The target is a DUF6406 domain-containing protein from a Streptomyces species.

Target sequence: MAFEEVRVNRGVVARARNGRIGGKGSTKATADRPARVQLALIPKDGDTREVVLGEGDTFELGGDTYQVAEIKHHSTWTVTLRLVQ

Starting minibinder: GKEYNAMILVRAGDKLYAAVAEAKDDKEKFYKKIIYKALKLIKIAKKKGLKVTSVTVFADEDED

Predicted structure:
């Protein structure tokens, strides 16, 4: 359980090494813009933040850096977040 | 057995407070935890002199 990948759905709070990450919402890609996901970042220490991210974007949580690896909208939505060294 | 989880966000002033409610196999207990966590966050915000402007709960609604 390396926490190397964290998967988040709408309404799901995933555990991460240094906090929690909650899924708020997602928007599908259009011809003019890529898909986006809305997350709440809940560190063990510090303030909760809200972010809106697309594939390839990065964020920090408790000193760890994650990258949005994939946003899927098959039947609901799922985002995969990969720990980046 | 079914795991339930939800995120509760309370916005007050320029601050955002968050809590997580979790339960296993007991949906009524899960809902009670959500309410309890929301009230606790509201109380924390009010203790700091902040005006609560929203309370939002995010839970997976695809539960069968």
């Amino acid at each position: 359980m390396a926490f190397e990948e964290v998967r988040v759905n709408r309404g799901v709070v995933a555990r991460a090494r240094n906090g929690r990450i909650g899924g708020k919402g997602s928007t599908k890609a259009t011809a003019d813009r890529p898909a986006r996901v809305q997350l709440a970042l809940i560190p063990k220490d510090g303030d909760t933040r809200e972010v809106v991210l697309g594939e390839g974007d990065t964020f920090e949580l408790g000193g760890d850096t994650y990258q949005v690896a994939e946003i899927k909208h098959h039947s609901t939505w799922t985002v995969t977040l990969r720990l980046v060294q | 057995g079914k795991e339930y989880n939800a995120m509760i966000l309370v916005r007050a002033g320029d601050k955002l407070y968050a809590a997580v409610a979790e339960a296993k196999d007991d949906k009524e207990k899960f809902y009670k935890k959500i309410i309890y966590k929301a009230l606790k966050l509201i109380k924390i915000a009010k203790k700091k002199g902040l005006k609560v402007t929203s309370v939002t709960v995010f839970a997976d609604e695809d539960e069968d």

All structures and outcomes here come from computed predictions, not from measurements of binding.

Is N5→E/F58→T predicted to be a gain-of-affinity change? In the starting binder, the first reference, N5 hydrogen-bonds to the backbone of target V13, and F58 rests against target K24.

No, it reduces predicted affinity. The mutant cannot be placed reliably on the target. Losing either contact could be responsible, and the pair does not separate them.

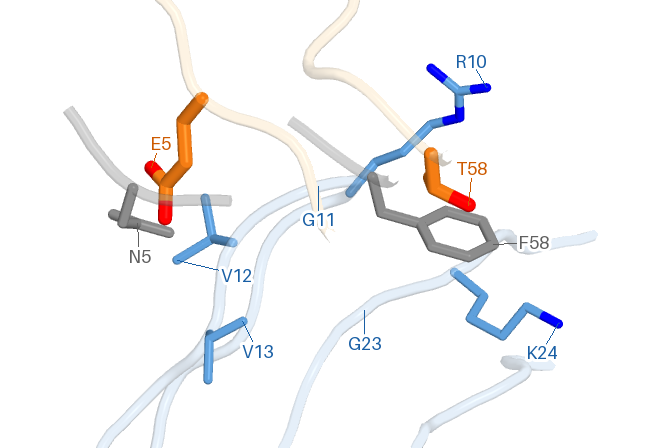
N5→E/F58→T beside target V13 and K24, with old side chains gray, new ones orange and target residues blue. Dashes in these pictures mark polar contacts in a single prediction; the text goes by what most predictions agree on, which may be fewer bonds.

Does V20→N give this binder better predicted affinity than the reference has? Binder V20, on the second strand, lies against target V13.

No, poorer predicted affinity. No dependable binding mode emerges. In this background, a polar amide may be a poor replacement for a small hydrophobic contact.

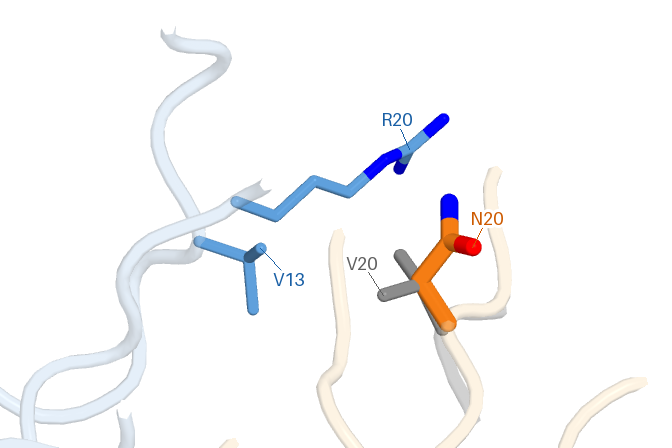
V20→N laid onto the earlier pose, near target V13 and R20.

Suppose K29→E/D60→N were present. Would the design be expected to bind more poorly? Binder K29, on the helix, has no lasting target contact, while D60, on the third strand, grazes target R10, G11 and V12.

No, it is predicted to bind better, and this mutant becomes the reference. E29 also lacks steady contact, N60 brushes target N9, R10 and V12, and binder F58 now reaches target R10. Removing the charge at position 60 may help the strand settle, though neither substitution is tested alone.

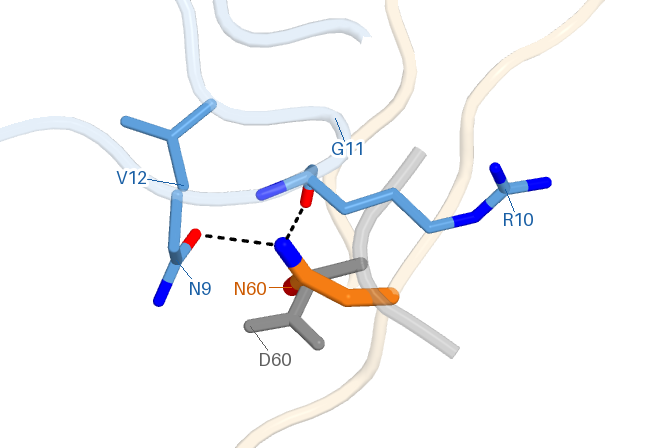
D60→N beside target N9, R10, G11 and V12.

Does K15→N/A59→E render the binder less effective in the predictions? Binder K15 forms a salt bridge with target D47, and A59 lightly touches target R10 and G11.

Yes, far less effective, with no credible modelled complex. Asparagine cannot keep the salt bridge, and glutamate adds bulk and charge beside the target's loop. Either could be costly.

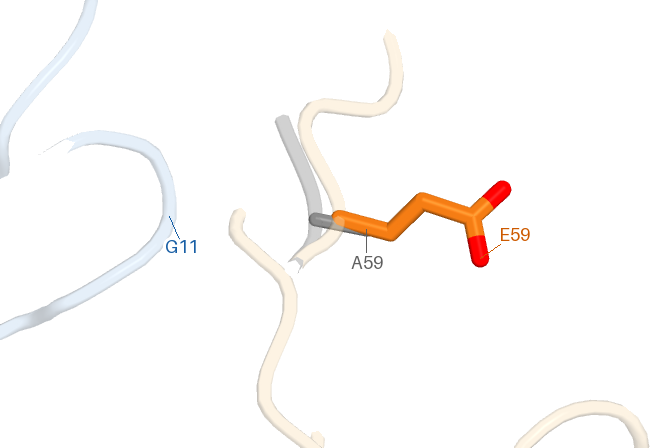
A59→E laid onto the earlier pose, near target G11.

Is F58→L a gain-of-affinity substitution in the model? The binder's ring lies against target R10 and K24.

No, it lowers predicted affinity. The binder shifts, bringing L58 against target G11 and G22. Binder N5 gains a hydrogen bond to target R15, and M7 trades target A40 for R20 and I21. The salt bridge to target D47 and binder V20's contact with target V13 disappear, which may outweigh the gains.

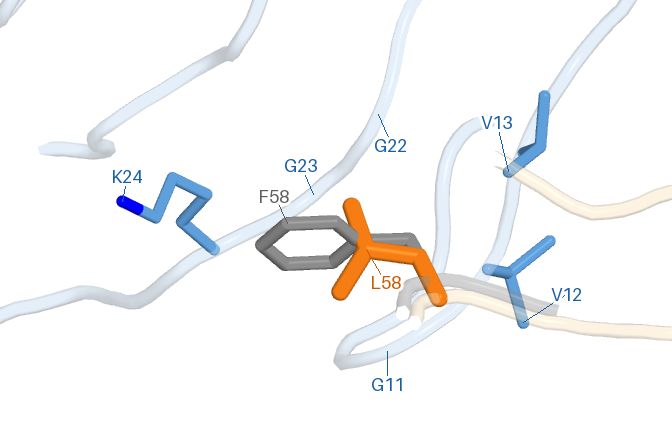
F58→L near target G11, G22 and K24, with the old binder laid onto the new pose.

Does N5→H/A18→Q give better computed affinity than the reference has? Binder N5 now only skims target G11, while A18 sits against target I42.

No, far poorer computed affinity, and the binder's placement is uncertain. Glutamine may be too long for the space beside target I42, but the histidine could also contribute.

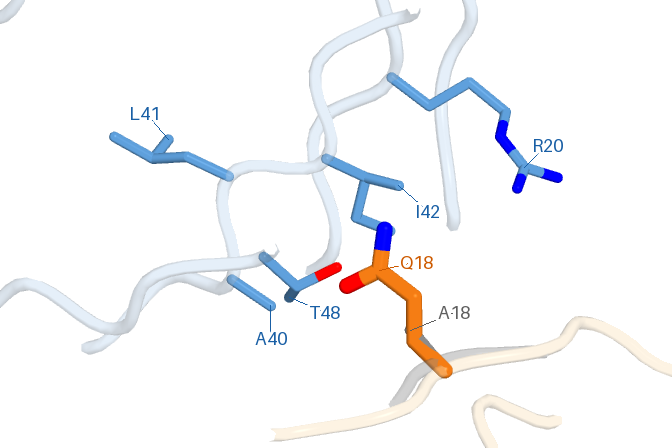
A18→Q laid onto the earlier pose, near target A40, I42 and T48.

Suppose L16→K replaced the binder leucine that leans on target T48 and E50. Would predicted binding be poorer?

Yes, much poorer, with no well-defined complex predicted. A lysine near target E50 looks attractive, but a possible salt bridge apparently cannot replace leucine's branched, nonpolar surface.

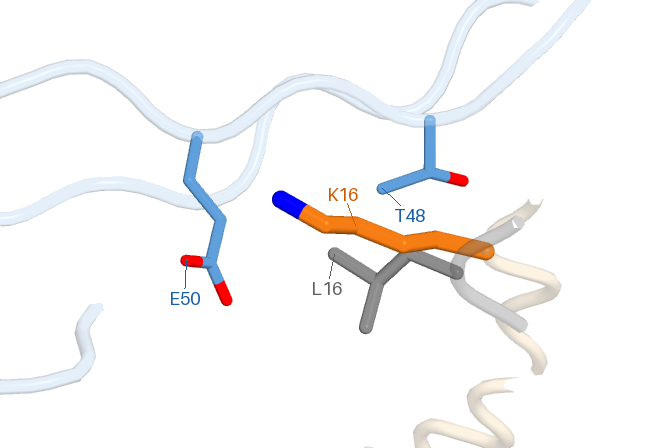
L16→K beside target T48 and E50.

Does F58→Q, which removes the ring lying on target R10 and K24, make the modelled binder less effective?

Yes, it is predicted to bind less effectively, and no reliable arrangement appears. Arginine and lysine have long hydrocarbon stems, which probably suit a nonpolar partner better than an amide.

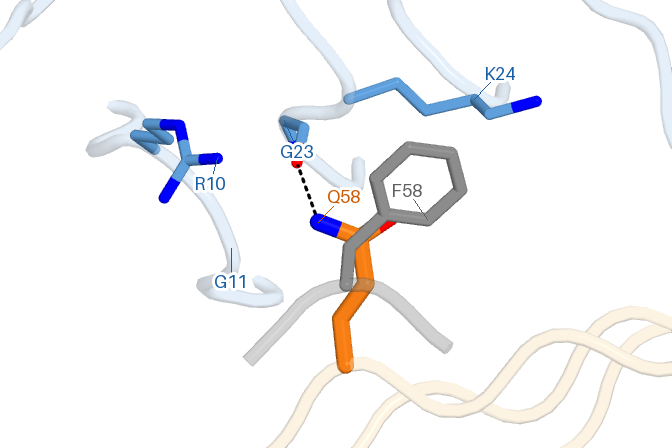
F58→Q beside target R10 and K24.

Is V20→N/F58→L a predicted gain-of-affinity change? In the reference, V20 touches target V13, and F58 touches target R10 and K24.

Yes, predicted affinity improves, and this mutant becomes the reference. N20 stays against target V13 and hydrogen-bonds to target R20, while L58 keeps both of the ring's partners. Binder A6 and M7 gain backbone hydrogen bonds with target G11, as in paired strands. Each substitution fared worse alone, although V20→N was tried on the starting sequence. Together they may let the first strand seat more closely.

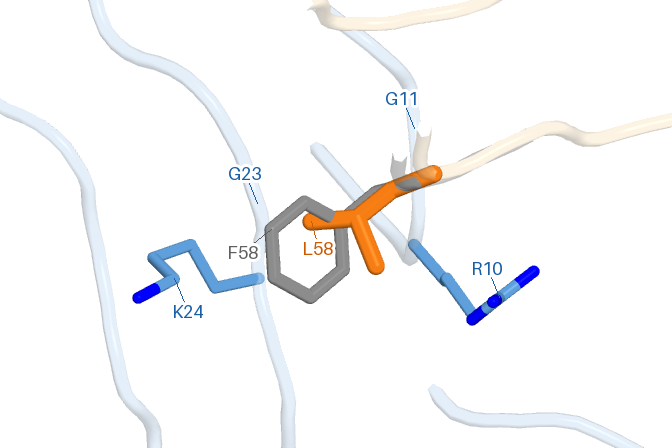
F58→L beside target R10, G11 and K24.

Does N5→Y/K15→I improve on the reference's predicted affinity? Binder N5 grazes target G11 and V12, and K15 pairs its charge with target D47.

No, predicted affinity is far poorer. Y5 meets target V13 and R20 in a shifted pose, while I15 has no steady partner. New packing elsewhere, including binder M7 on target I42, apparently cannot offset losing the salt bridge and the backbone bonds to target G11.

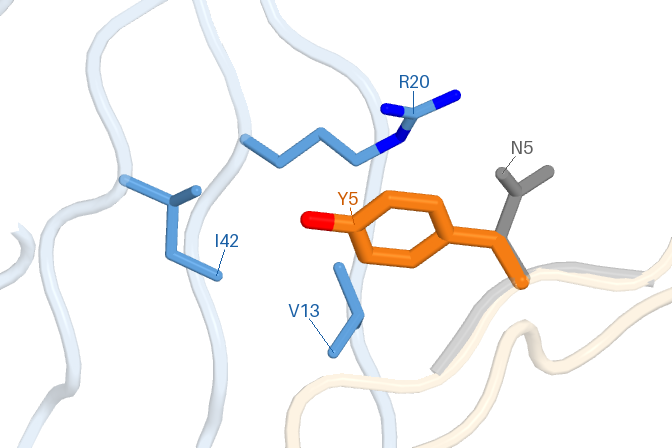
N5→Y near target V13 and R20, with the old binder laid onto the new pose.

Suppose A6→T/A18→L were present. Would the design be modelled as a poorer binder? Its A6 backbone bonds to target G11, and its A18 touches target I42.

Yes, a far poorer one, without a convincing predicted pose. Leucine may crowd target I42, or branched threonine may disturb the backbone pairing.

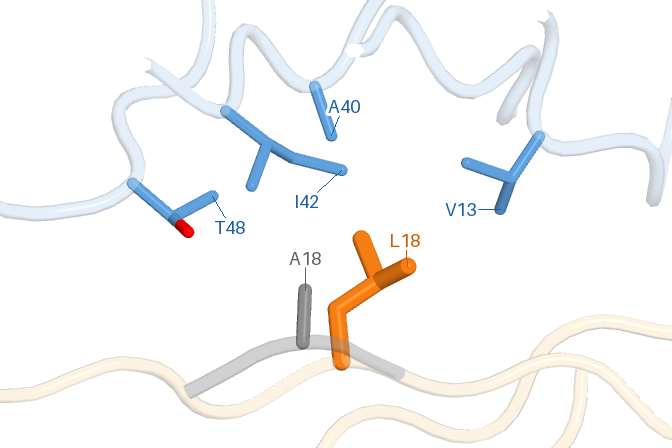
A18→L among target V13, A40, I42 and T48.

Does N20→T/N60→D make predicted binding less effective? Binder N20 contacts target V13 and hydrogen-bonds to target R20, while N60 skims target N9, R10 and V12.

Yes, far less effective, and the model finds no trustworthy placement. Threonine may fall short of target R20, and aspartate restores a charge removed earlier. Their shares of the loss are unknown.

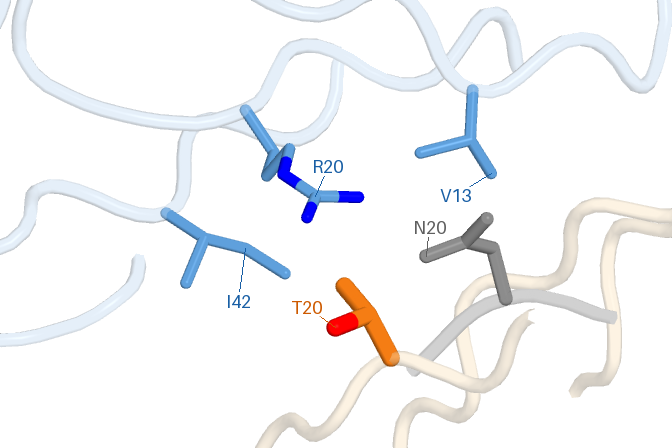
N20→T beside target V13, R20 and I42.

Is M7→L/K15→L expected to bring a gain of affinity? Binder M7 spreads across target G11, V13, G22, K24 and A40, and K15 bridges to target D47.

No, it greatly reduces predicted affinity, leaving the complex unresolved. Branched leucine may fit this surface less well than flexible methionine, and at position 15 it offers no charge.

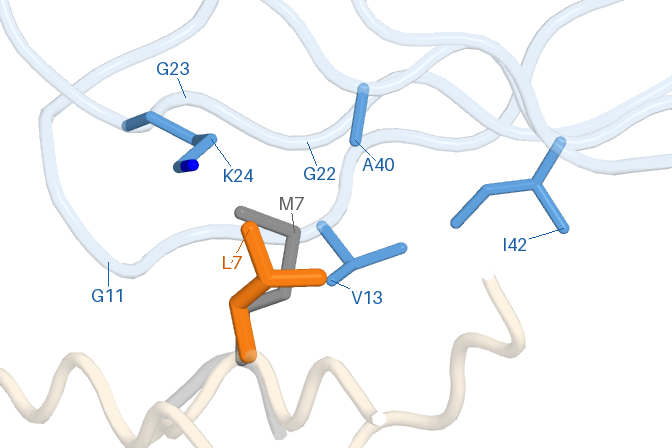
M7→L over target G11, V13, G22, K24 and A40.

Does L9→T/L58→Q give better modelled affinity than the reference has? Both binder leucines rest on target K24, and L58 also meets target R10.

No, far poorer modelled affinity, with no secure pose. Both replacements are more polar, so they probably strip hydrophobic cover from the stem of target K24.

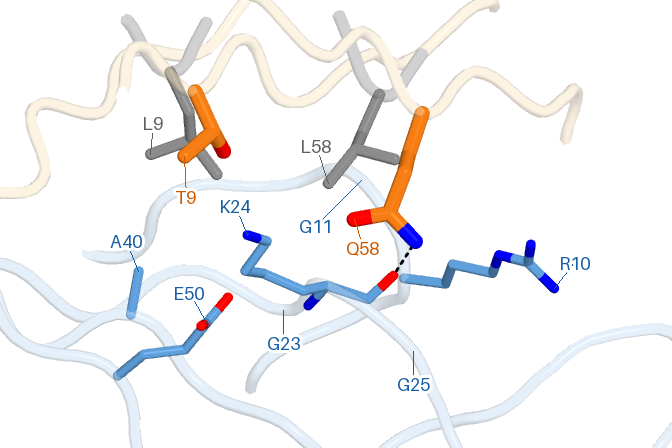
L9→T/L58→Q near target R10, K24 and A40.

Suppose A59→I were present, where the binder's backbone hydrogen-bonds to target R10. Would predicted binding become poorer?

No, it is predicted to be better, and this mutant becomes the reference. I59 keeps the backbone bond, while neighbouring N60 now hydrogen-bonds to the backbone of target R10 and rests on target V12. Isoleucine favors strand conformations, so it may help indirectly by steadying this segment.

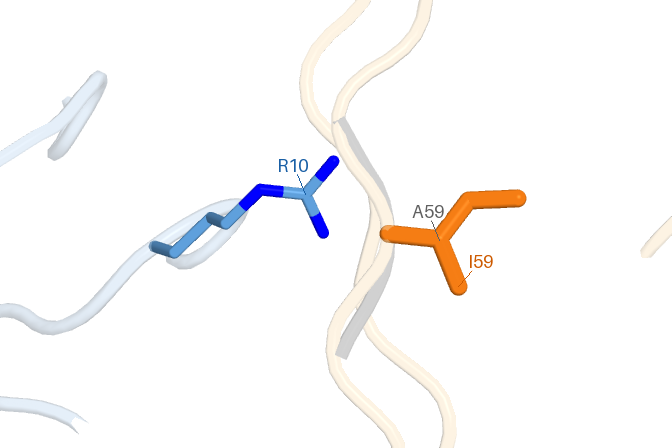
A59→I beside target R10.

Does N5→H/A6→Y render the binder less effective in the model? Binder N5 now lies against target V12, and A6 pairs with the backbone of target G11.

Yes, predicted binding is far less effective, and no clear pose is found. The larger side chains may keep the first strand from approaching closely enough to pair.

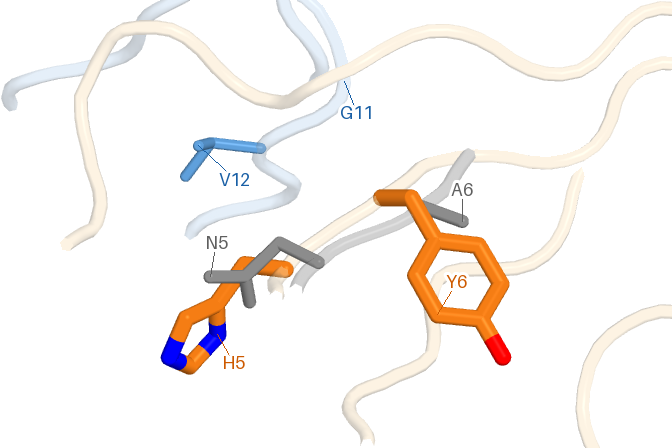
N5→H/A6→Y laid onto the earlier pose, near target G11 and V12.

Is M7→F a predicted gain-of-affinity substitution? Binder M7 bonds through its backbone to target G11 and covers target G11, V13, G22, K24 and A40.

No, it reduces predicted affinity. F7 keeps those contacts and adds target G23, but binder A6 loses its backbone bond to target G11. The rigid ring may prop the strands apart.

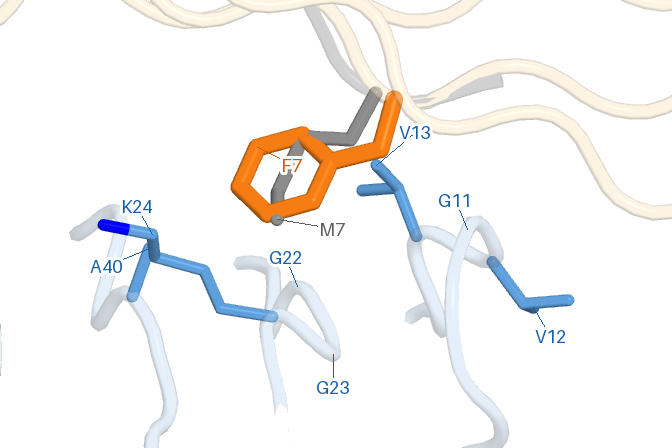
M7→F over target G11, V13, G22, G23, K24 and A40.

Does L16→A, which shortens the binder side chain touching target T48 and E50, give better predicted affinity than the reference has?

No, far poorer predicted affinity, with no dependable placement. Alanine is probably too short to maintain the contact. Together with the lysine mutant, this suggests that position 16 needs both size and hydrophobicity.

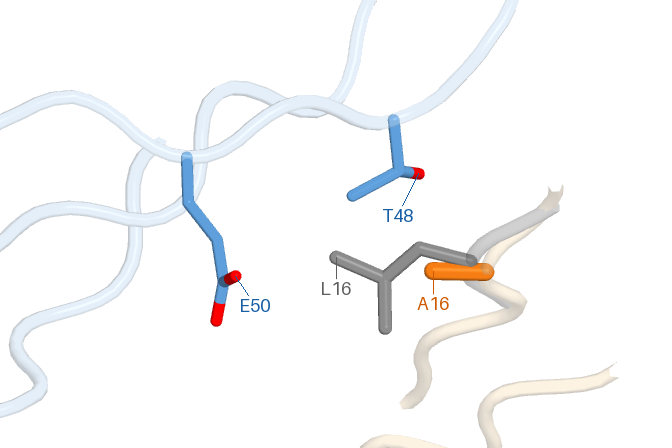
L16→A laid onto the earlier pose, near target T48 and E50.

The best design overall carries V20→N/K29→E/F58→L/A59→I/D60→N. It is predicted to bind far better than the starting binder, with moderate confidence in its modelled interface.

Final sequence: GKEYNAMILVRAGDKLYAANAEAKDDKEEFYKKIIYKALKLIKIAKKKGLKVTSVTVLINEDED

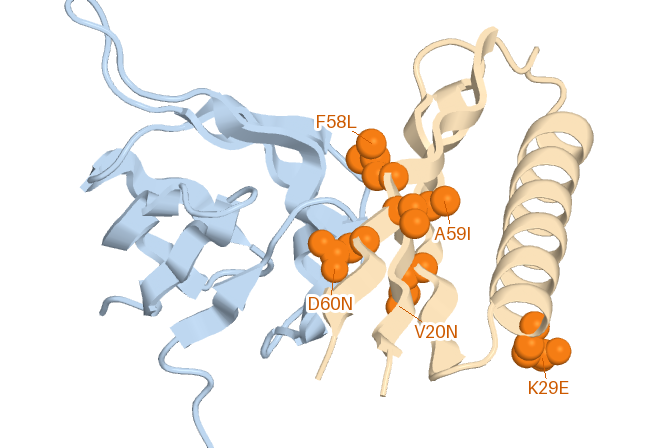
The final complex, with the target pale blue, the binder pale orange and side chains that differ from the start as orange spheres.

The predictions favor a binder whose first strand pairs with the backbone of target G11 through A6 and M7, with the flexible methionine spread over target V13, G22, K24 and A40. They favor leucines at binder positions 9 and 58 against target K24, leucine at 16 against target T48 and E50, and a small alanine at 18 beside target I42.

Around this core, the favored polar contacts are binder K15 with target D47, N20 with target R20 (helpful alongside L58), and N60 with the backbone of target R10, probably supported by a strand-favoring isoleucine at 59.

The predictions argue against lysine or alanine at binder position 16, phenylalanine at 7 and glutamine at 58. Larger side chains at 5, 6 and 18, threonine at 9 and loss of the charge at 15 also look best avoided, though that evidence comes only from paired substitutions.